Interviewer: The target is preprotein translocase subunit SecB from a Clostridiales bacterium: MPTTSFKGYNIVEFSFANKLPPGAQIQLENKYQFNVKYASNKTCVGEMSIRVADRSNAESFFVSLLLRGVFTFTPGTAKEEIHIETYKTLFPYARAYISTVTAGAGIPPIIIPEVDIESQSIYRFDIKPKDS

The starting nanobody, numbered sequentially along its chain, is: QVQLQESGGGLVQAGGSLRLSCAASGTTDNILIMGWYRQAPGKERELVAGIFDIGTPEYADSVKSRFTISRDNAKNTVYLQMNSLKPEDTAVYYCAADFLGDDGKTYWGQGTQVTVSS

Computed backbone of the complex, before any changes:
Amino acid sequence: MPTTSFKGYNIVEFSFANKLPPGAQIQLENKYQFNVKYASNKTCVGEMSIRVADRSNAESFFVSLLLRGVFTFTPGTAKEEIHIETYKTLFPYARAYISTVTAGAGIPPIIIPEVDIESQSIYRFDIKPKDS
Amino acid sequence: QVQLQESGGGLVQAGGSLRLSCAASGTTDNILIMGWYRQAPGKERELVAGIFDIGTPEYADSVKSRFTISRDNAKNTVYLQMNSLKPEDTAVYYCAADFLGDDGKTYWGQGTQVTVSS
Repeated sequence: MPTTSFKGYNIVEFSFANKLPPGAQIQLENKYQFNVKYASNKTCVGEMSIRVADRSNAESFFVSLLLRGVFTFTPGTAKEEIHIETYKTLFPYARAYISTVTAGAGIPPIIIPEVDIESQSIYRFDIKPKDS
Repeated sequence: QVQLQESGGGLVQAGGSLRLSCAASGTTDNILIMGWYRQAPGKERELVAGIFDIGTPEYADSVKSRFTISRDNAKNTVYLQMNSLKPEDTAVYYCAADFLGDDGKTYWGQGTQVTVSS
């Protein structure tokens, strides 16, 4: 049985700008943040923030997304495990949303790469007891 | 000061219906889940149904298809429509509200009795 159960998501905020002239060369830079907030010993919310922007003109070309997912989890599950599972569950929805809206905006769809969650600035693996 | 006001309990014959209501007052902050628990004599309190602020419901297996939970965010009110009631549903029903945050605090109503006669 999975340690988390996905209950749904919603887009909290989305914004898009494309003010570059036609034919402009774009060099994308991606920034990801992920945080988990807890409501009880079995319920939590994952908040995924993603910004894709042109390195040189970050305010002239960007996609910014705040996505929020709601989960339950087995009581007693380590928070590190919950963060990993909830991130992996939510990431495909964020990727799909960004590719869909950029394709609908008349540009080549942007497909964001999945990053190793261990390297995220708001997320770390502390020393924890494990039964292995 | 969060307060939960329950209503709608009572006595009903098996197969009948009841609708419970619970209004939250004293806050508009971060009510992630509102829902219902029940406790029959000699048993532990158990989850009956909950509903997330995004509208997703959750039900105990014993009440699926018979109970429907809904939420009116404008009124900070949760409802439980209980259909096809069985004597096993007899219990005190408690409204509960969980807030998003690290405090983990659950707020409880005083309970309303539901009695289902055979």

Designer: Every structure and binding outcome here is a computed prediction, and nothing has been measured.

Interviewer: Is the Gly104Glu mutant worse at binding than the starting design?

Designer: No, it is predicted to be far better, and it becomes the parent. In CDR3, Gly104 only grazes the target's Ala39, and glutamate makes no lasting contact. But the binder's Asp98 gains hydrogen bonds to target Ser40 and Asn41, and its Asp103 settles against target Tyr38. Replacing flexible glycine may help the loop hold a useful shape.

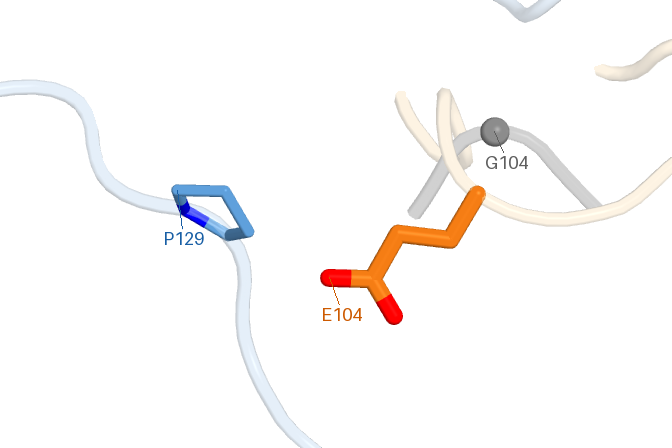
Gly104Glu near target Pro129, with the old binder laid onto the new pose, the old side chain gray, the new one orange and target residues blue. Here and below, any dashes link polar atoms that lie close in one sampled model; a bond that most other predictions lack is treated as absent in the text.

Interviewer: Is Ile31Leu/Phe52Tyr/Pro57Thr a stronger binder than the parent, or a weaker one?

Designer: Neither; predicted binding is about the same, so the parent stays. Binder positions 31 and 57 make no stable contact before or after. In CDR2, Phe52 lies against target Lys7, Thr43, Val70 and Thr72. Tyrosine keeps only Lys7 and Val70, and the binder's Leu32 loses target Val70. Keeping an aromatic ring may be enough.

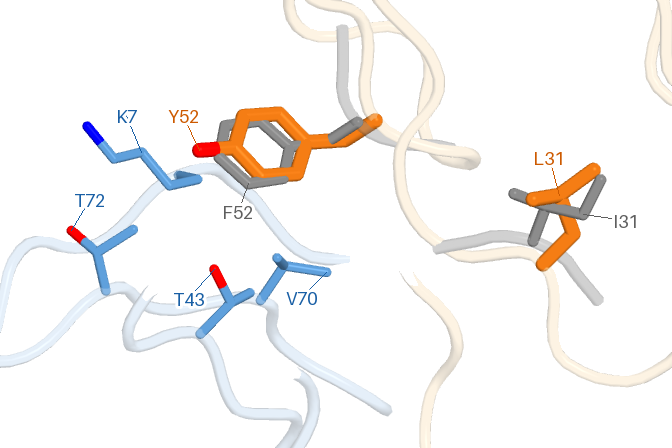
Phe52Tyr and Ile31Leu, with target Lys7, Thr43, Val70 and Thr72.

Interviewer: How does Asp103Leu/Lys105Ile affect recognition of the target?

Designer: Predicted recognition suffers badly, and the contacts don't explain why. Leu103 rests on target Tyr38 and Ala39 as aspartate does, and Ile105 keeps the backbone hydrogen bond to target Ser40. Two charged CDR3 residues become greasy, which might unsettle the loop.

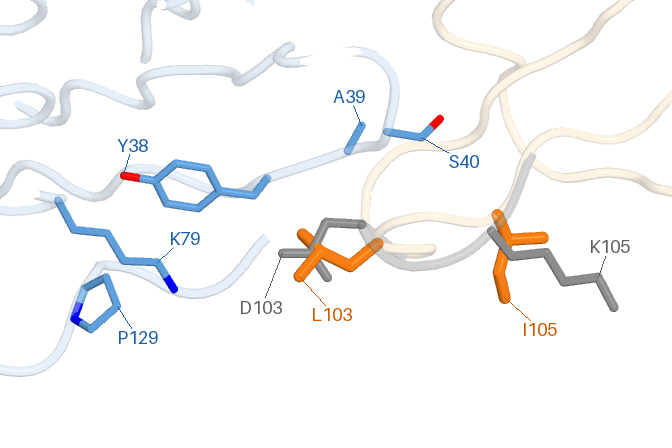
Asp103Leu and Lys105Ile, with target Tyr38, Ala39, Ser40, Lys79 and Pro129.

Interviewer: Can Asp53Gln/Asp98Tyr/Asp103Tyr out-bind the parent?

Designer: No, it is predicted to fall far short, with no reliable placement on the target. In the parent, Asp53 forms a salt bridge with target Arg68, Asp98 hydrogen-bonds to target Ser40 and Asn41, and Asp103 lies on target Tyr38 and Ala39. Three acidic groups disappear together, so none can be singled out.

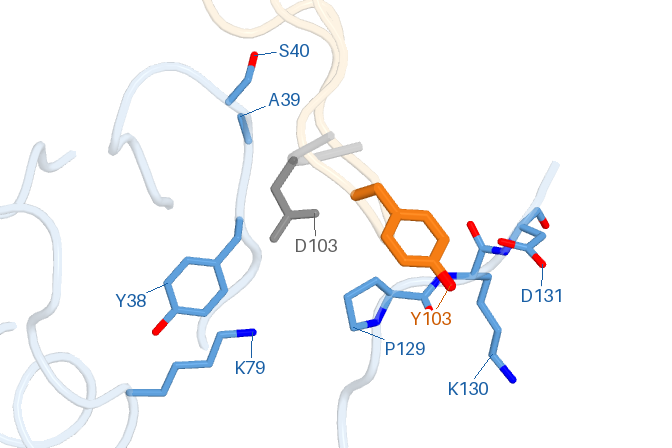
Asp103Tyr laid onto the parent's pose, near target Tyr38, Ala39, Ser40 and Lys79.

Interviewer: Does Phe52Tyr/Ile54Arg improve affinity?

Designer: No, predicted affinity drops sharply, and the complex becomes uncertain. The parent's Ile54 sits beside Phe52, against target Lys7, Gly8 and Val70. Since Tyr52 is tolerated in an earlier mutant, I suspect the arginine, which brings positive charge toward a nonpolar patch near target Lys7 and Arg68.

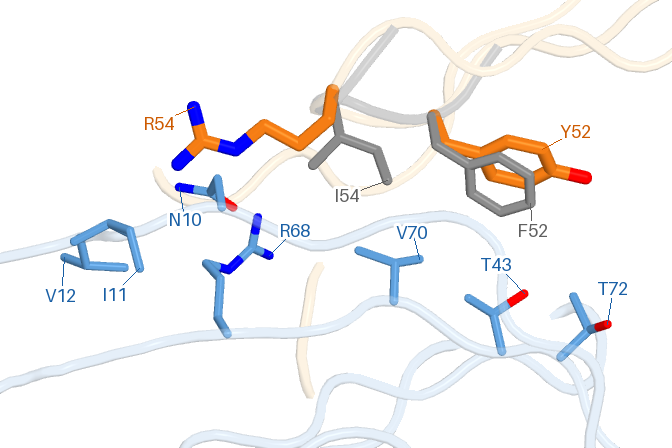
Phe52Tyr and Ile54Arg laid onto the parent's pose, near target Asn10, Thr43, Arg68 and Val70.

Interviewer: Is Phe52Gln worse at binding than the parent?

Designer: Yes, it is predicted to be much worse, with no dependable binding position. This single change removes the ring that covers target Lys7, Thr43, Val70 and Thr72. Their carbon-rich surfaces probably suit a broad aromatic face better than a flexible polar amide.

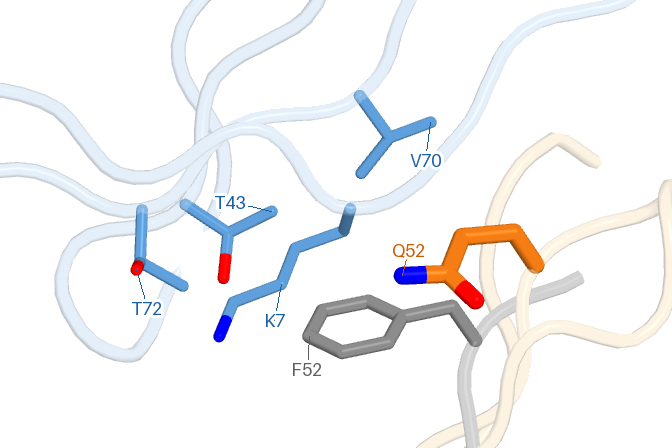
Phe52Gln, with target Lys7, Thr43, Val70 and Thr72.

Interviewer: Which describes Asp102Glu/Glu104Phe, stronger or weaker?

Designer: Much weaker in the prediction, and its placement is unclear. The parent's Asp102 only brushes target Tyr38, Ala39 and Ser40, while Glu104 has no firm contact, so lost contacts explain little. A longer acid or an exposed ring might disturb CDR3.

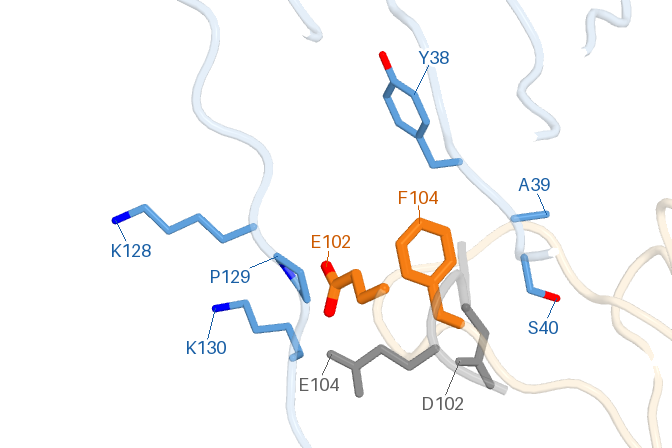
Glu104Phe and Asp102Glu laid onto the parent's pose, near target Tyr38, Ala39, Ser40 and Pro129.

Interviewer: What does Phe52Lys/Leu100Ile do to recognition?

Designer: Predicted recognition suffers greatly, and no convincing complex emerges. Lysine replaces the binder's ring with a positive charge beside target Lys7. In CDR3, Leu100 nestles against target Lys37, Tyr38 and Val45, where isoleucine's earlier branching may fit differently. Losing the ring could be enough, given the glutamine result.

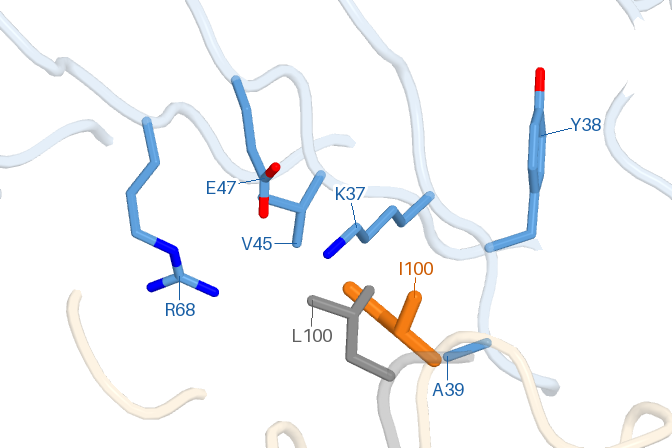
Leu100Ile laid onto the parent's pose, near target Lys37, Tyr38, Ala39 and Val45.

Interviewer: Can Asp98His/Gly101Val bind more tightly than the parent?

Designer: No, it is predicted to fall well short. His98 keeps the hydrogen bond to target Ser40 but merely leans on target Asn41. Val101 loses glycine's backbone pairing with target Tyr38. The binder's Asp103 also leaves Tyr38, and its Lys105 and Thr106 lose hydrogen bonds to Ser40. Either change might be loosening CDR3.

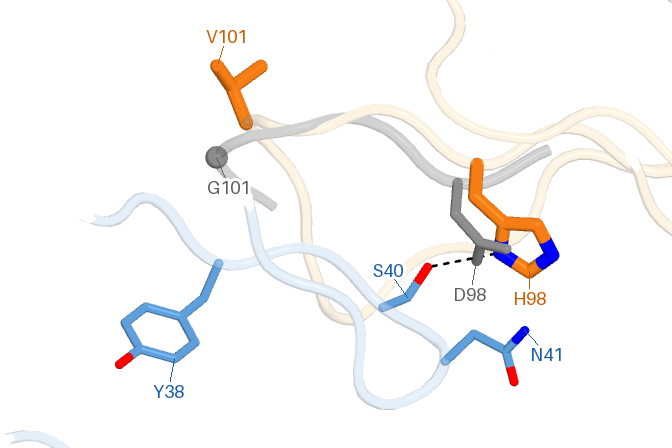
Asp98His and Gly101Val, with target Tyr38, Ser40 and Asn41.

Interviewer: Does affinity improve with Pro57Thr/Lys105Arg?

Designer: Yes, predicted affinity improves, and this becomes the parent. Binder position 57 still has no stable contact. The backbone at 105 trades a hydrogen bond to target Ser40 for one to the backbone of target Ala39. The binder's Leu32 gains packing on target Ala39 and Cys44, and Asp98 on target Ser40.

There are losses too: binder Ile33 leaves target Thr43, and Asp98 and Gly101 lose their bonds to target Asn41 and Tyr38. The interface seems to reseat, and neither change can take sole credit.

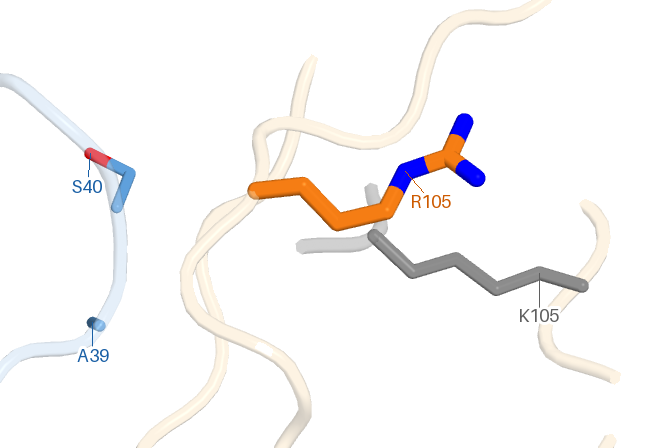
Lys105Arg, with target Ala39 and Ser40.

Interviewer: Is Asp53Gly/Thr56Ser/Arg105Pro worse than this parent?

Designer: Yes, predicted binding is far worse, with no trustworthy placement. Gly53 cannot form the salt bridge to target Arg68. Ser56 lacks the methyl group of threonine, which both rests on target Lys7 and hydrogen-bonds to its backbone. Proline has no backbone NH and could upset the pairing of 105 with target Ala39. Any of these may contribute.

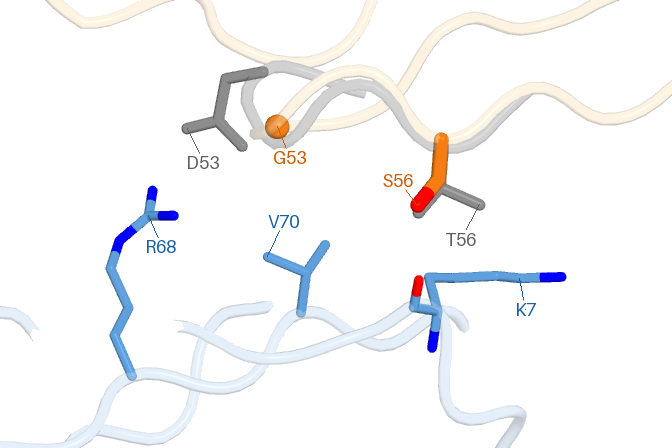
Thr56Ser and Asp53Gly laid onto the parent's pose, near target Lys7, Arg68 and Val70.

Interviewer: Is Asp53Pro stronger or weaker?

Designer: It is predicted to be far weaker, and its position on the target is unresolved. Proline removes the charge that pairs with target Arg68 and also constrains the CDR2 backbone. Position 53 clearly matters in the model, though those two effects can't be separated here.

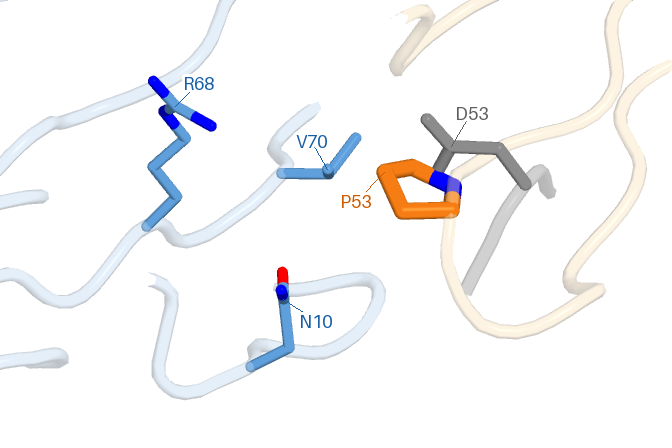
Asp53Pro, with target Asn10, Arg68 and Val70.

Interviewer: How does recognition respond to Phe99Ile/Gly101Lys/Arg105Lys?

Designer: Predicted recognition improves, making this the new parent. The binder's Phe99 skims target Tyr38 and Ala39, and isoleucine skims only Ala39. Lys101 gives up glycine's faint touch on target Tyr38. Restoring Lys105 keeps the backbone bond to target Ala39, so that bond doesn't need arginine. These contacts don't account for the gain.

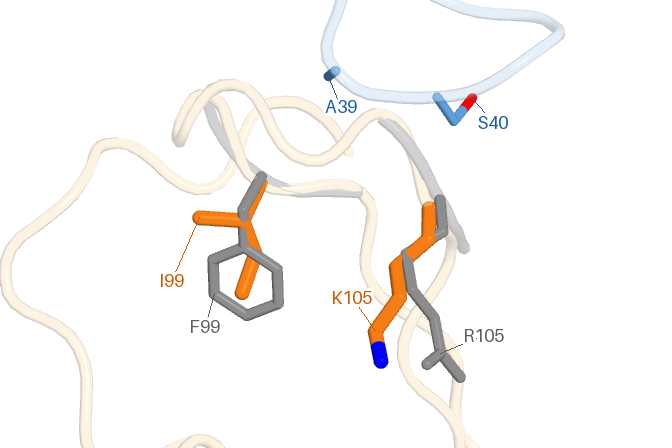
Arg105Lys and Phe99Ile, with target Ala39 and Ser40.

Interviewer: Can Asn30Asp/Leu32Phe/Glu58Leu out-bind that parent?

Designer: No, it falls far short in the prediction and has no settled position. The parent's Asn30 hardly reaches target Arg68. But Leu32, in CDR1, fits among target Ala39, Thr43, Cys44, Val45 and Val70, where phenylalanine may be too bulky. Leu58 also cannot make glutamate's salt bridge with target Lys7.

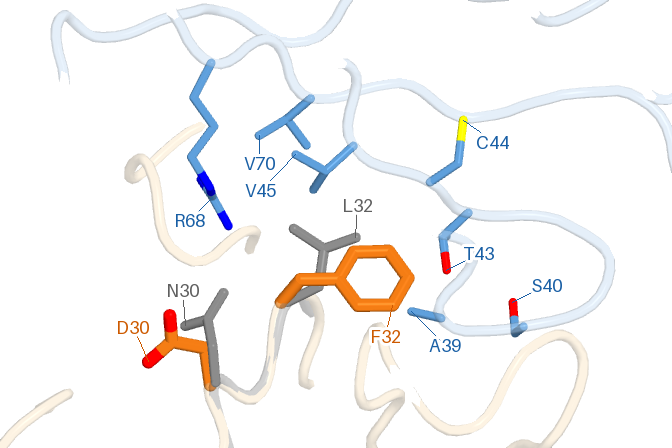
Leu32Phe and Asn30Asp laid onto the parent's pose, near target Ala39, Thr43, Val45, Arg68 and Val70.

Interviewer: Does Asn30Trp/Thr106His raise affinity?

Designer: No, predicted affinity drops steeply, and the model cannot place the binder with confidence. The parent's Thr106 hydrogen-bonds to target Lys42, a geometry histidine may not reproduce. Trp30 adds a large ring where asparagine only grazes target Arg68. Either could be responsible.

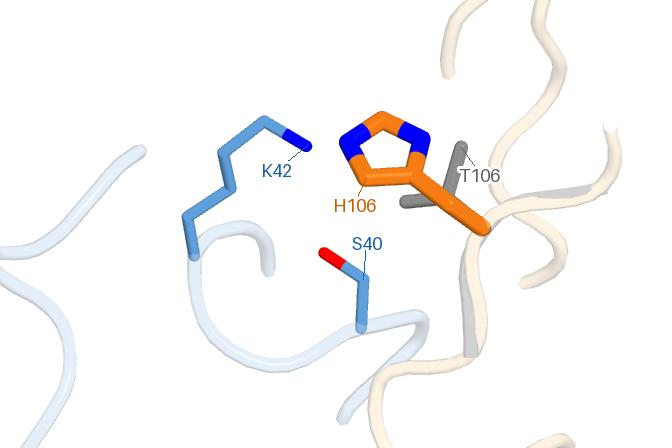
Thr106His laid onto the parent's pose, near target Ser40 and Lys42.

Interviewer: Is Leu32Val/Thr106Trp a poorer binder than the parent?

Designer: Yes, it is predicted to be much poorer. The shorter Val32 reaches only target Thr43, losing the rest of leucine's patch. Trp106 lies against target Asn41 instead of bonding to target Lys42. The binder's Asp98 also loses its salt bridge to Lys42 and its packing on target Ala39 and Ser40.

Binder Asp98 and Asp102 gain hydrogen bonds to the target backbone at Ser40 and Tyr38, and Leu100 picks up Tyr38, but these apparently don't compensate.

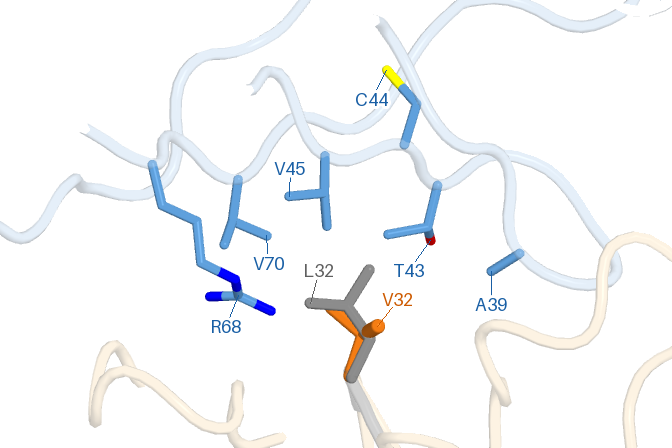
Leu32Val, with target Ala39, Thr43, Cys44, Val45, Arg68 and Val70.

Interviewer: Does Asn30Gly/Ile99Pro make a stronger binder or a weaker one?

Designer: A far weaker one, according to the model, with no reliable complex. The parent's Asn30 and Ile99 only brush target Arg68 and Ala39, respectively, so little direct contact is at stake. Glycine could loosen CDR1, or proline could distort CDR3 between Asp98 and Leu100.

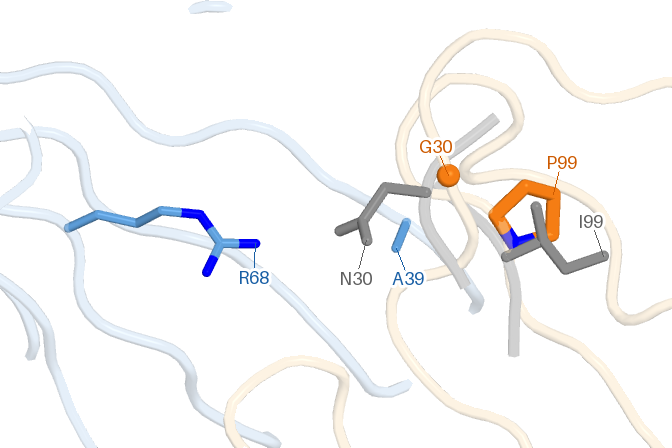
Ile99Pro and Asn30Gly laid onto the parent's pose, near target Ala39 and Arg68.

Interviewer: What is the effect of Asp53Tyr on recognition?

Designer: Predicted recognition suffers heavily. Tyrosine hydrogen-bonds to target Asn10 and lies on target Val70, but the salt bridge to target Arg68 is gone, and the binder's Asp98 slips off target Ala39. Every mutant that replaces Asp53 fares badly, which suggests the charge pair is worth more than these new contacts.

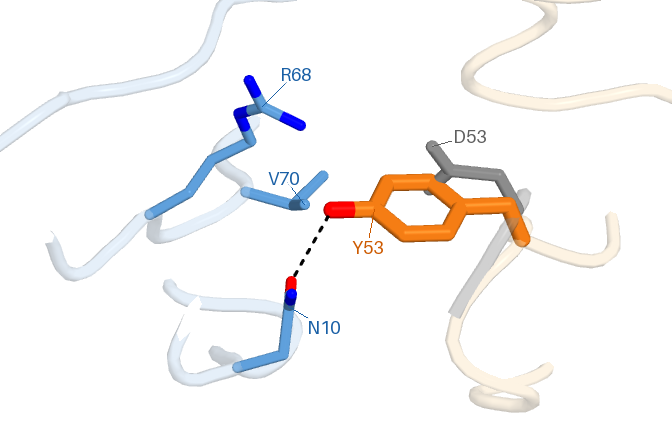
Asp53Tyr, with target Asn10, Arg68 and Val70.

Interviewer: Which design is best overall?

Designer: The one carrying Pro57Thr/Phe99Ile/Gly101Lys/Gly104Glu, predicted to bind far better than the start, with a confidently modelled interface. In this complex its Glu104 lies against target Tyr38 and Ser40 and forms a salt bridge with target Lys79.

Its sequence is: QVQLQESGGGLVQAGGSLRLSCAASGTTDNILIMGWYRQAPGKERELVAGIFDIGTTEYADSVKSRFTISRDNAKNTVYLQMNSLKPEDTAVYYCAADILKDDEKTYWGQGTQVTVSS

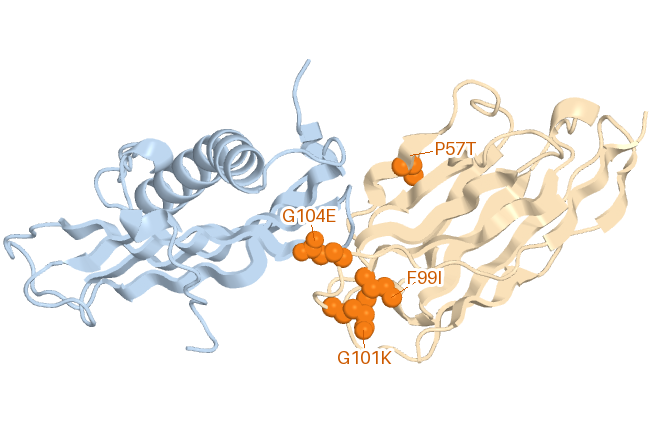
The whole final complex, with the target pale blue, the binder pale orange and side chains that differ from the start as orange spheres.

Interviewer: So what does this target want from a binder?

Designer: The predictions favor nonpolar packing on the target's strands, bordered by acidic side chains. The binder's aromatic residue at 52 and its Ile54 cover target Val70 and its neighbors, Leu32 spans target Ala39, Val45 and Val70, and Leu100 meets target Lys37 and Val45. Binder Asp53, Glu58, Asp98 and Glu104 pair with target Arg68, Lys7, Lys42 and Lys79, respectively. Threonines at binder 56 and 106 hydrogen-bond to target Lys7 and Lys42, while the backbone at 105 pairs with target Ala39.

Single changes give the firmest support to the binder's ring at 52, aspartate at 53 and glutamate over glycine at 104. The predictions argue against giving up any of these. More tentatively, since those changes come in groups, they disfavor resizing Leu32, putting positive charge at 54, replacing Asp98 or Thr106 with rings, and adding proline to CDR3.